A lysine with an aspartate right beside it, on a loop of the bacterial enzyme phosphoheptose isomerase, is the landmark of this binding site. The binder is a nanobody, whose three variable loops (CDRs) stand on a framework. Every structure and every effect on binding here comes from computation, with no experiment behind it.

Target sequence: MTDFNSLIIGELLEAQQTLEKFLSDESTIKSIEAAADLLVDSFKNEGKVMSCGNGGSHCDAMHFAEELTGRYRNDRPSIGAIAISDPSHISCVSNDYGFEYIFSRYLQGVGRKGDVLFALSTSGNSQNIINAIEVAKDKGIKVIALTGKDGGKMAGLADIEIRVPHFGYADRIQEIHIKVIHIIIQLIELKLGY

Starting nanobody: QVQLQESGGGLVQAGGSLRLSCAASGTDVSDYDTGWYRQAPGKEREFVATISIKDNTYYADSVKGRFTISRDNAKNTVYLQMNSLKPEDTAVYYCAVDDDTVGDRRYWGQGTQVTVSS

Predicted starting complex, target first:
């Protein structure tokens, strides 16, 4: 018989421990500010950010982009961001080329030198994310990666990696990713003088 | 189609050892992160150990130093060597493969029972 009260508390405690472990790594904290600096440099030079992820990380990619174009906490000018999420594009590319190309093919057409790719993969092994990173590199697009575990195949590929060192379920990683997203947006606003 | 078959569970006295096996078909275990999870009665399935595609190993704090995960690519099998077993290790043990080629999907085995008596 499942004791749901103990289950709920246990899940919340695991989330707390994941955050404590993440917070304890000074290099990761520095990487969060570096990611904000990279984005600010791009925006000041008329660049845009494109974000991508799968499943819950797709939701995070959309959340990131909408808080830049729409609003975070305070009113300020819209900031150029696109989540790679157009269902017509995804359907077409999946059908004609393969699901592994949905992000890279969009970036190929829409990405420009000086833009930034904001890529999320909790495992660090998502092939469609890796393909997008490869296109970004070929086009001179800087890459910020939000990862987990040991960084997987993506380790060493991004200009900036923010890695959540959790090896269980992906949801604990995604919970930290959304915190990092909000902090990055806050830093962007402050550094742009808003 | 990915299929995972656990074996090697059973009844063992505290302080004893067991070796669990996870035989895979429909995929190569070398291409994916593979792990062991366990579920005690009335609890959620919890992380035990993982071996990454880079052969890095990671363990839950509760098993670190007592359990060892390994992979035999020739047999397409992942192992969990469990030493110094405690009654708290009693659970159904599941193997899982993370398939990241399409949509970040996890596949589970059927589980194998481990019972540690005092």
């Amino acid at each position: 018989m499942t004791d749901f009260n103990s289950l709920i508390i246990g899940e919340l405690l695991e989330a707390q421990q994941t955050l404590e472990k993440f917070l304890s790594d000074e290099s990761t904290i520095k990487s969060i500010e570096a990611a904000a600096d990279l984005l600010v440099d791009s925006f000041k030079n008329e660049g845009k950010v494109m974000s991508c992820g799968n499943g819950g990380s797709h939701c995070d990619a959309m959340h990131f982009a909408e808080e830049l174009t729409g609003r975070y906490r305070n009113d300020r000018p819209s900031i150029g961001a696109i989540a790679i999420s157009d269902p017509s594009h995804i359907s077409c590319v999946s059908n004609d080329y393969g699901f592994e190309y949905i992000f890279s093919r969009y970036l190929q057409g829409v990405g420009r030198k000086g833009d930034v790719l904001f890529a999320l993969s909790t495992s660090g092994n998502s092939q469609n994310i890796i393909n997008a990173i490869e296109v970004a590199k070929d086009k001179g697009i800087k890459v910020i990666a939000l990862t987990g575990k040991d960084g997987g195949k993506m380790a060493g590929l991004a200009d900036i990696e923010i890695r959540v060192p959790h090896f269980g379920y992906a949801d604990r990683i995604q919970e930290i990713h959304i915190k990092v997203i909000h902090i990055i947006i806050q830093l962007i606003e402050l550094k742009l003088g808003y | 189609q990915v299929q995972l078959q656990e074996s090697g569970g059973g009844l063992v006295q505290a302080g004893g050892s067991l070796r669990l096996s996870c035989a895979a078909s429909g995929t190569d275990v070398s291409d994916y992160d593979t792990g062991w999870y366990r579920q005690a009665p009335g609890k959620e399935r919890e992380f035990v150990a993982t071996i990454s595609i880079k052969d890095n190993t990671y363990y839950a704090d509760s098993v670190k130093g007592r359990f060892t995960i390994s992979r035999d690519n020739a047999k397409n099998t992942v192992y969990l060597q469990m030493n110094s077993l405690k009654p708290e290790d009693t659970a159904v043990y599941y193997c899982a493969v993370d398939d990241d080629t399409v949509g970040d999907r996890r596949y589970w085995g059927q589980g194998t029972q481990v019972t540690v008596s005092s």

Residues are numbered sequentially along each chain, without an antibody numbering scheme. Each round makes one or more swaps in the parent, the best design so far.

## Round 1: positions 52 and 101

Problem: What are Ser52Thr in CDR2 and Thr101Ser in CDR3 likely to do to binding?

Solution: Likely enhance it, and both enter the parent. Thr52 keeps serine's hydrogen bond to target Asp150 and, with an extra methyl group, also packs against it. Position 101 only grazes the target either way. The added packing is a plausible cause, though neither swap is tried alone.

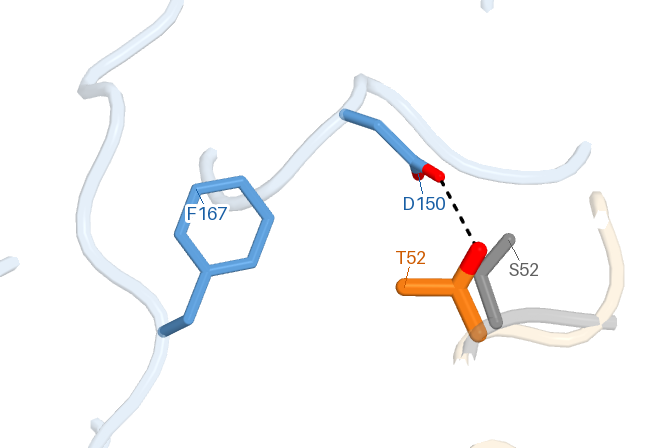
Ser52Thr near target Asp150 and Phe167, with the old side chain gray, the new one orange and target residues blue. Dashes in these pictures mark polar contacts in a single prediction; the text goes by what most predictions agree on, which may be fewer bonds.

## Round 2: position 54

Problem: True or false: Lys54Pro in CDR2 is predicted to make the nanobody a weaker binder.

Solution: True, much weaker, so the parent stands. Lys54 hydrogen-bonds to the backbone of target Asp150 and rests against Gly152. With proline, no reliable bound arrangement emerges. Proline cannot donate a hydrogen bond, and its ring may distort the loop.

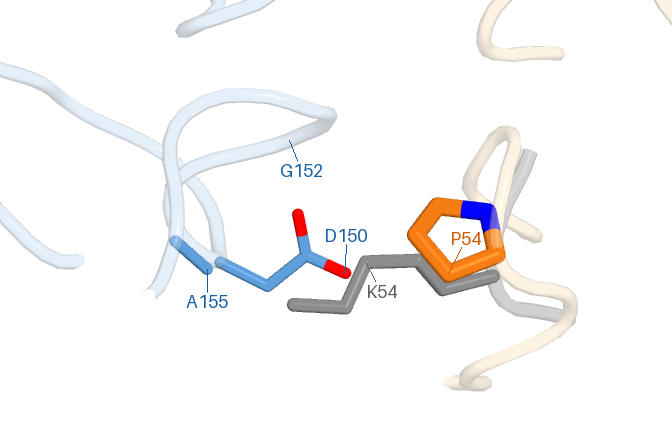
Lys54Pro near target Asp150, Gly152 and Ala155.

## Round 3: positions 54, 58 and 104

Problem: Do Lys54His and Tyr58Leu in CDR2, with Asp104His in CDR3, bring a predicted gain of affinity?

Solution: No, modelled affinity falls, and the parent stays. His54 hydrogen-bonds to the backbone of target Gly152 instead of Asp150. Leu58 still meets target Phe167, while His104 loses aspartate's bond to Ser126. The binder shifts, gaining some contacts but breaking Asp33's links to target Asn125 and Lys149 and Tyr37's packing on Tyr169. No single swap can be blamed.

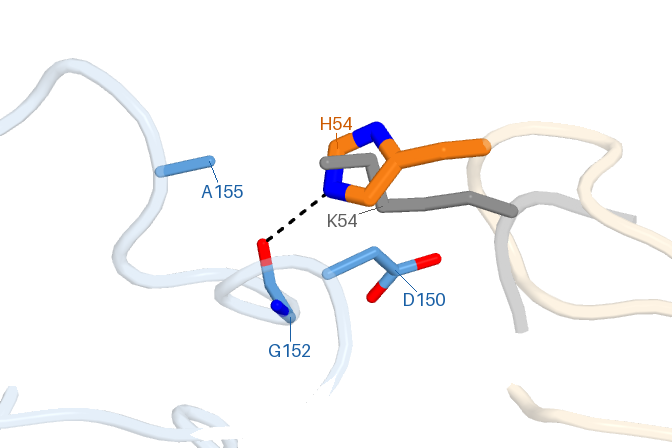
Lys54His near target Asp150, Gly152 and Ala155.

## Round 4: position 104

Problem: Hypothetically, would Asp104Leu in CDR3 make binding worse or better?

Solution: Neither, by prediction, and the parent keeps Asp104. Leucine gives up the hydrogen bond to target Ser126 and merely brushes Ala170. That bond seems to add little here, perhaps because water serves these polar groups about as well.

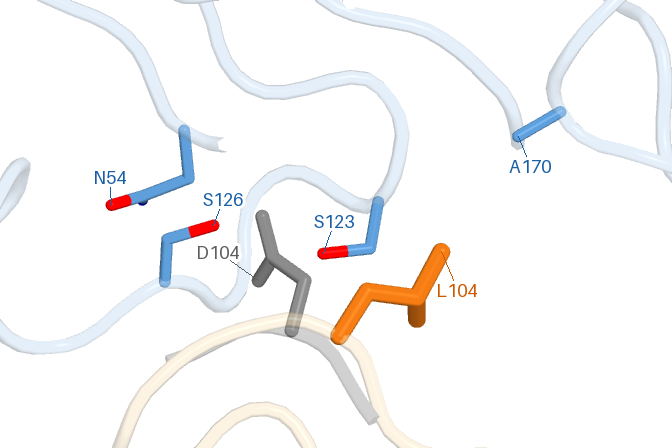
Asp104Leu near target Asn54, Ser123, Ser126 and Ala170.

## Round 5: position 33

Problem: What is Asp33Asn in CDR1 likely to do to binding?

Solution: Likely diminish it greatly, so the swap is dropped. Asp33 forms a salt bridge with target Lys149 and a hydrogen bond with Asn125. Asparagine, similar in size but neutral, hardly reaches either. The negative charge appears to secure both contacts.

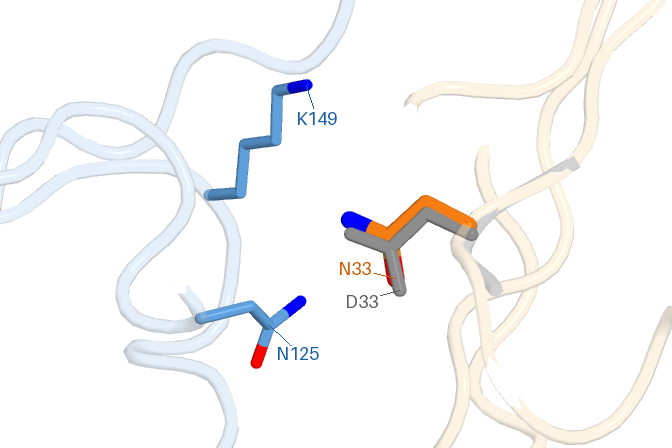
Asp33Asn near target Asn125 and Lys149.

## Round 6: position 54

Problem: True or false: Lys54Tyr in CDR2 weakens predicted binding.

Solution: True, and severely, so Lys54 remains. Its contacts with target Asp150 and Gly152 give way to a complex that cannot be modelled with confidence. Proline, histidine and tyrosine all appear in poorer designs, suggesting that a slender, flexible hydrogen-bond donor suits this spot better than a ring.

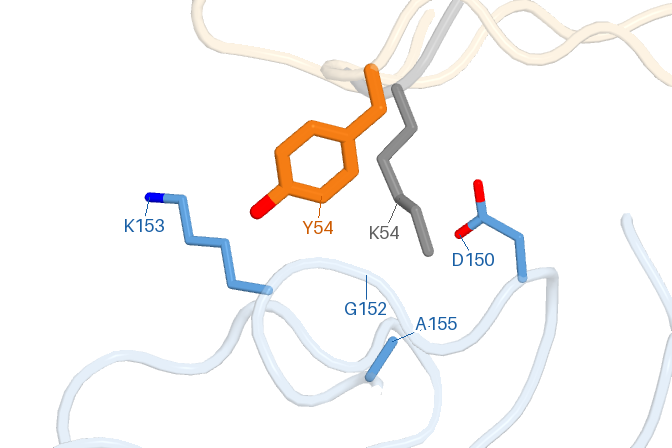
Lys54Tyr near target Asp150, Gly152, Lys153 and Ala155.

## Round 7: positions 100 and 102

Problem: Are Asp100Gly and Val102Phe in CDR3 a predicted gain-of-affinity pair?

Solution: No, they reduce computed affinity and are set aside. Asp100 bonds to target Ser123 and the Gln127 backbone and packs against Asn125, whereas Gly100 makes a backbone bond to Ser126. Val102 lies against target Phe99, but the larger Phe102 finds no stable partner. Binder Asp33 also loses its bond to Asn125. The loop may be settling differently, through either swap or both.

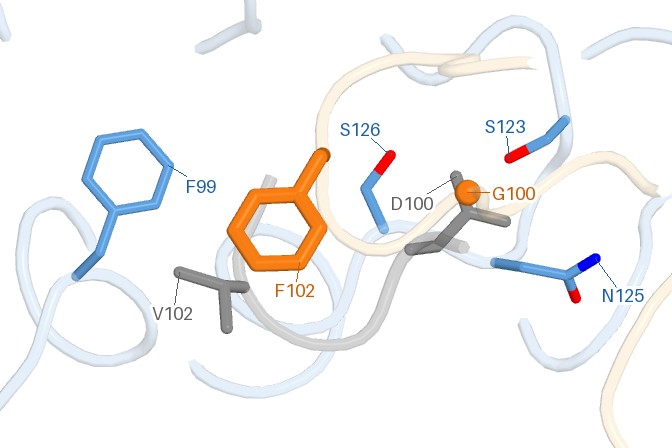
Asp100Gly and Val102Phe near target Phe99, Ser123, Asn125 and Ser126.

## Round 8: positions 56 and 101

Problem: Hypothetically, would Asn56Phe in CDR2 with Ser101Asp in CDR3 make binding worse or better?

Solution: Worse, by prediction, and the parent holds. Phe56 trades asparagine's hydrogen bond to target Asp150 for packing on Asp150 and Phe167. Asp101 loses serine's faint touch on target Glu100 and Gln127, and neighbouring Val102 leaves target Phe99. A lost polar partner for Asp150, or repulsion from Glu100, could be responsible.

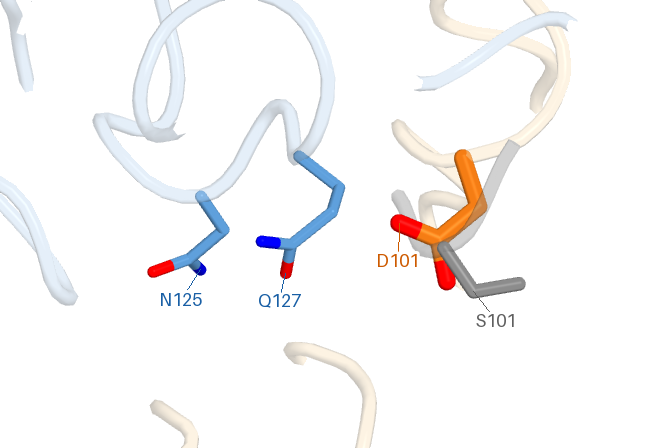
Ser101Asp near target Asn125 and Gln127.

## Round 9: positions 53, 98 and 100

Problem: What are Ile53Val in CDR2, and Asp98Glu and Asp100Gly in CDR3, likely to do to binding?

Solution: Likely enhance it, and all three join the parent. Val53 packs on target Gly152 and Lys153, where isoleucine met Asn125 and Lys153. The longer Glu98 preserves the salt bridge to target Lys149. Gly100 sheds contacts with Ser123 and Asn125 but keeps the backbone bond to Gln127, and binder Asp31 gains a backbone bond to Lys153. Credit cannot be divided, but position 100 evidently can do without a side chain in this setting.

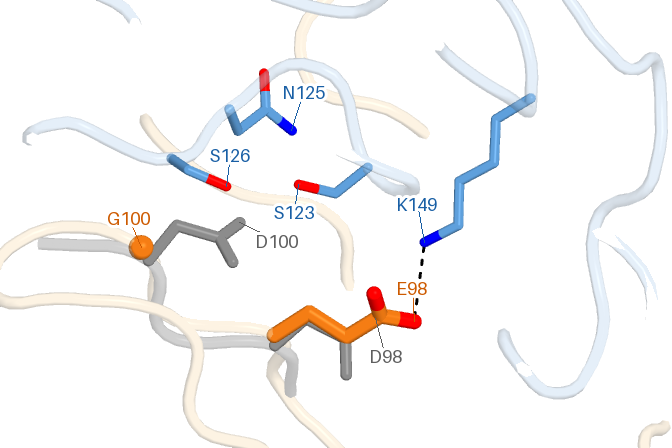
Asp100Gly and Asp98Glu near target Ser123, Asn125, Ser126 and Lys149.

## Round 10: position 32

Problem: True or false: Tyr32Trp in CDR1 makes the nanobody a weaker binder in the model.

Solution: False, it is predicted to bind more strongly and becomes the parent. Tyr32 packs against target Asn125, while Trp32 spans both Asn125 and Lys153. The broader ring probably helps by covering more surface, and aromatic faces pair well with lysine side chains.

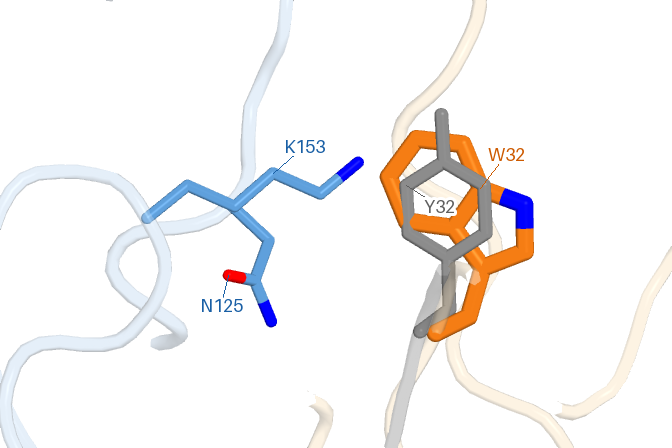
Tyr32Trp near target Asn125 and Lys153.

## Round 11: positions 32, 50 and 58

Problem: Does Trp32Tyr in CDR1, with Thr50Leu and Tyr58Leu in CDR2, give a predicted gain of affinity?

Solution: No, computed affinity drops sharply, and none is kept. Tyr32 loses tryptophan's hold on target Asn125 and Lys153. Both leucines still touch target Phe167, but the binder shifts, parting Asp33 from Asn125 and Tyr37 from Tyr169. Undoing the previous gain probably explains some of this, and the leucines may also fit poorly around Phe167.

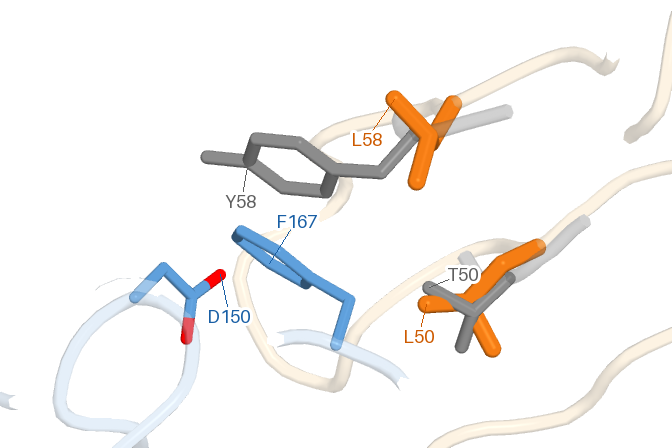
Tyr58Leu and Thr50Leu near target Asp150 and Phe167.

## Round 12: positions 52, 58 and 103

Problem: Hypothetically, would Thr52Leu and Tyr58Thr in CDR2, with Gly103Asn in CDR3, make binding worse or better?

Solution: Far worse, by prediction, leaving the parent in place. Leu52 packs on target Lys149, Asp150 and Phe167 but cannot keep threonine's hydrogen bond to Asp150. Thr58 still meets Phe167, and Asn103, like glycine, only skims the target. Binder Phe47 and Thr50 both lose Phe167, so leucine may be crowding that patch, though its effect is not isolated.

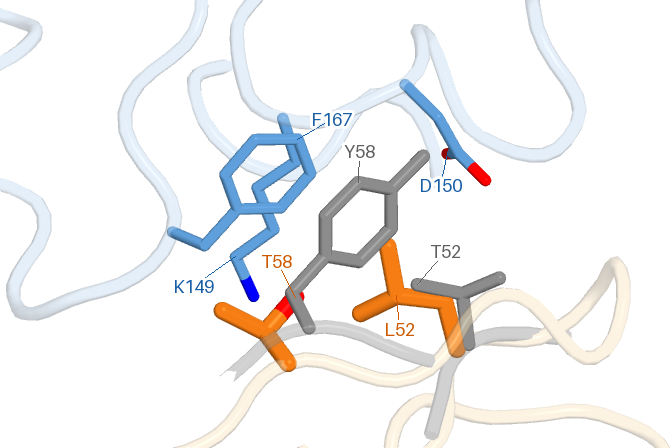
Thr52Leu and Tyr58Thr near target Lys149, Asp150 and Phe167.

## Round 13: positions 98 and 103

Problem: What are Glu98Leu and Gly103Val in CDR3 likely to do to binding?

Solution: Likely diminish it greatly, so both are discarded. Leu98 exchanges the salt bridge to target Lys149 for packing on Ser123. Val103 presses on target Asn54 and Phe99, which glycine only brushes, and binder Asp104 loses a hydrogen bond to that asparagine. The missing charge is a reasonable suspect, as is added bulk in the loop.

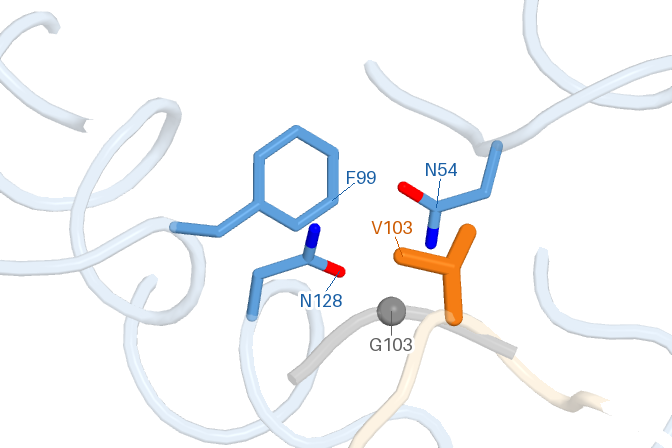
Gly103Val near target Asn54, Phe99 and Asn128.

## Round 14: positions 32, 52 and 102

Problem: True or false: Trp32Tyr in CDR1, Thr52Asn in CDR2 and Val102Trp in CDR3 together weaken predicted binding.

Solution: True, by a wide margin, and the parent stands. Tyr32 again loses target Asn125 and Lys153. Asn52 bonds to target Asp150 without threonine's packing, and Trp102 keeps Phe99 but lacks valine's backbone bond to Asn128. Binder Val53 and Lys54 also pull away from Gly152. With losses in all three loops, the damage may be shared.

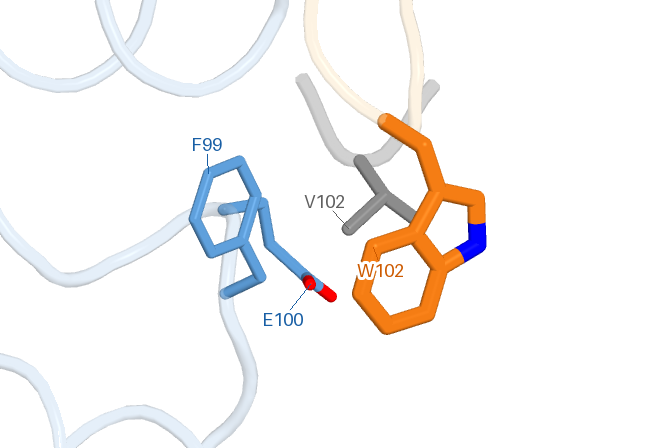
Val102Trp near target Phe99 and Glu100.

## Round 15: positions 33, 53 and 104

Problem: Are Asp33Leu in CDR1, Val53Glu in CDR2 and Asp104Asn in CDR3 a predicted gain-of-affinity set?

Solution: No, modelled affinity falls steeply, and none is adopted. Leu33 touches target Lys149 but loses the salt bridge and the bond to Asn125. Glu53 adds hydrogen bonds to Asn125 and the Lys153 backbone, yet brings negative charge near Asp150. Asn104 bonds to target Ser123 in place of Asn54 and Ser126. Given round 5, neutralizing position 33 could be enough to explain the fall.

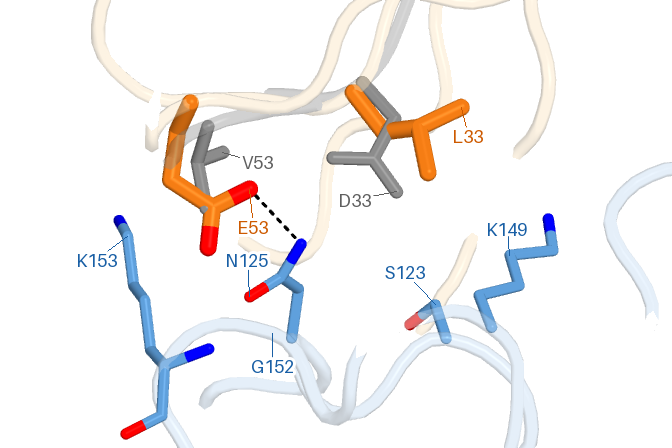
Val53Glu and Asp33Leu near target Ser123, Asn125, Lys149, Gly152 and Lys153.

## Round 16: positions 100 and 101

Problem: Hypothetically, would Gly100Pro and Ser101Pro in CDR3 make binding worse or better?

Solution: Much worse, by prediction, so the parent is unchanged. Pro100 loses glycine's backbone bond to target Gln127, which Pro101 only grazes. Consecutive prolines lack backbone NH groups and restrict the chain, probably keeping the loop from its bonding shape.

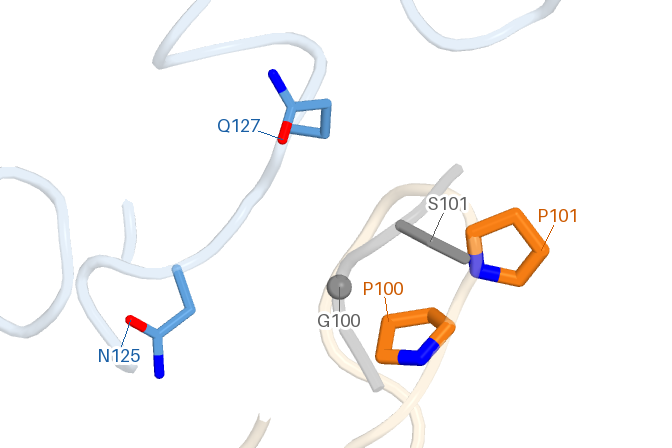
Gly100Pro and Ser101Pro near target Asn125 and Gln127.

## What the target wants

The best design is the parent from round 10, carrying Tyr32Trp, Ser52Thr, Ile53Val, Asp98Glu, Asp100Gly and Thr101Ser. Its interface is modelled with confidence, and it is predicted to bind far better than the start.

Final nanobody: QVQLQESGGGLVQAGGSLRLSCAASGTDVSDWDTGWYRQAPGKEREFVATITVKDNTYYADSVKGRFTISRDNAKNTVYLQMNSLKPEDTAVYYCAVEDGSVGDRRYWGQGTQVTVSS

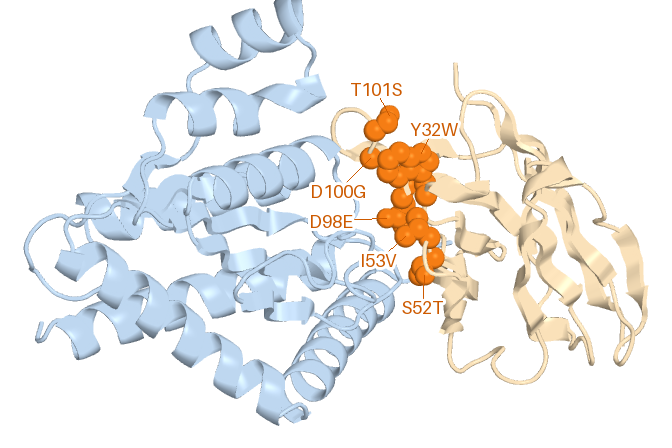
The whole final complex, with the target pale blue, the binder pale orange and side chains that differ from the start as orange spheres.

The predictions favor acidic side chains at binder positions 33 and 98, both facing target Lys149, and a broad tryptophan at 32 across Asn125 and Lys153. Around target Asp150 they favor hydrogen-bond donors: Thr52, Asn56 and especially the flexible Lys54. Binder Phe47, Thr50 and Tyr58 surround target Phe167, while framework Tyr37 and Trp108, never varied, pack on Tyr169.

In CDR3, the favored design keeps small residues from 100 to 103, with backbone bonds to target Gln127 and Asn128 and valine against Phe99. Position 104 appears tolerant, at least of leucine.

The clearest things to avoid, by prediction, are a neutral residue at 33 and proline or tyrosine at 54. Leucines around target Phe167, large aromatics at 102 and prolines at 100 and 101 also look unfavorable, though that evidence comes only from combined swaps.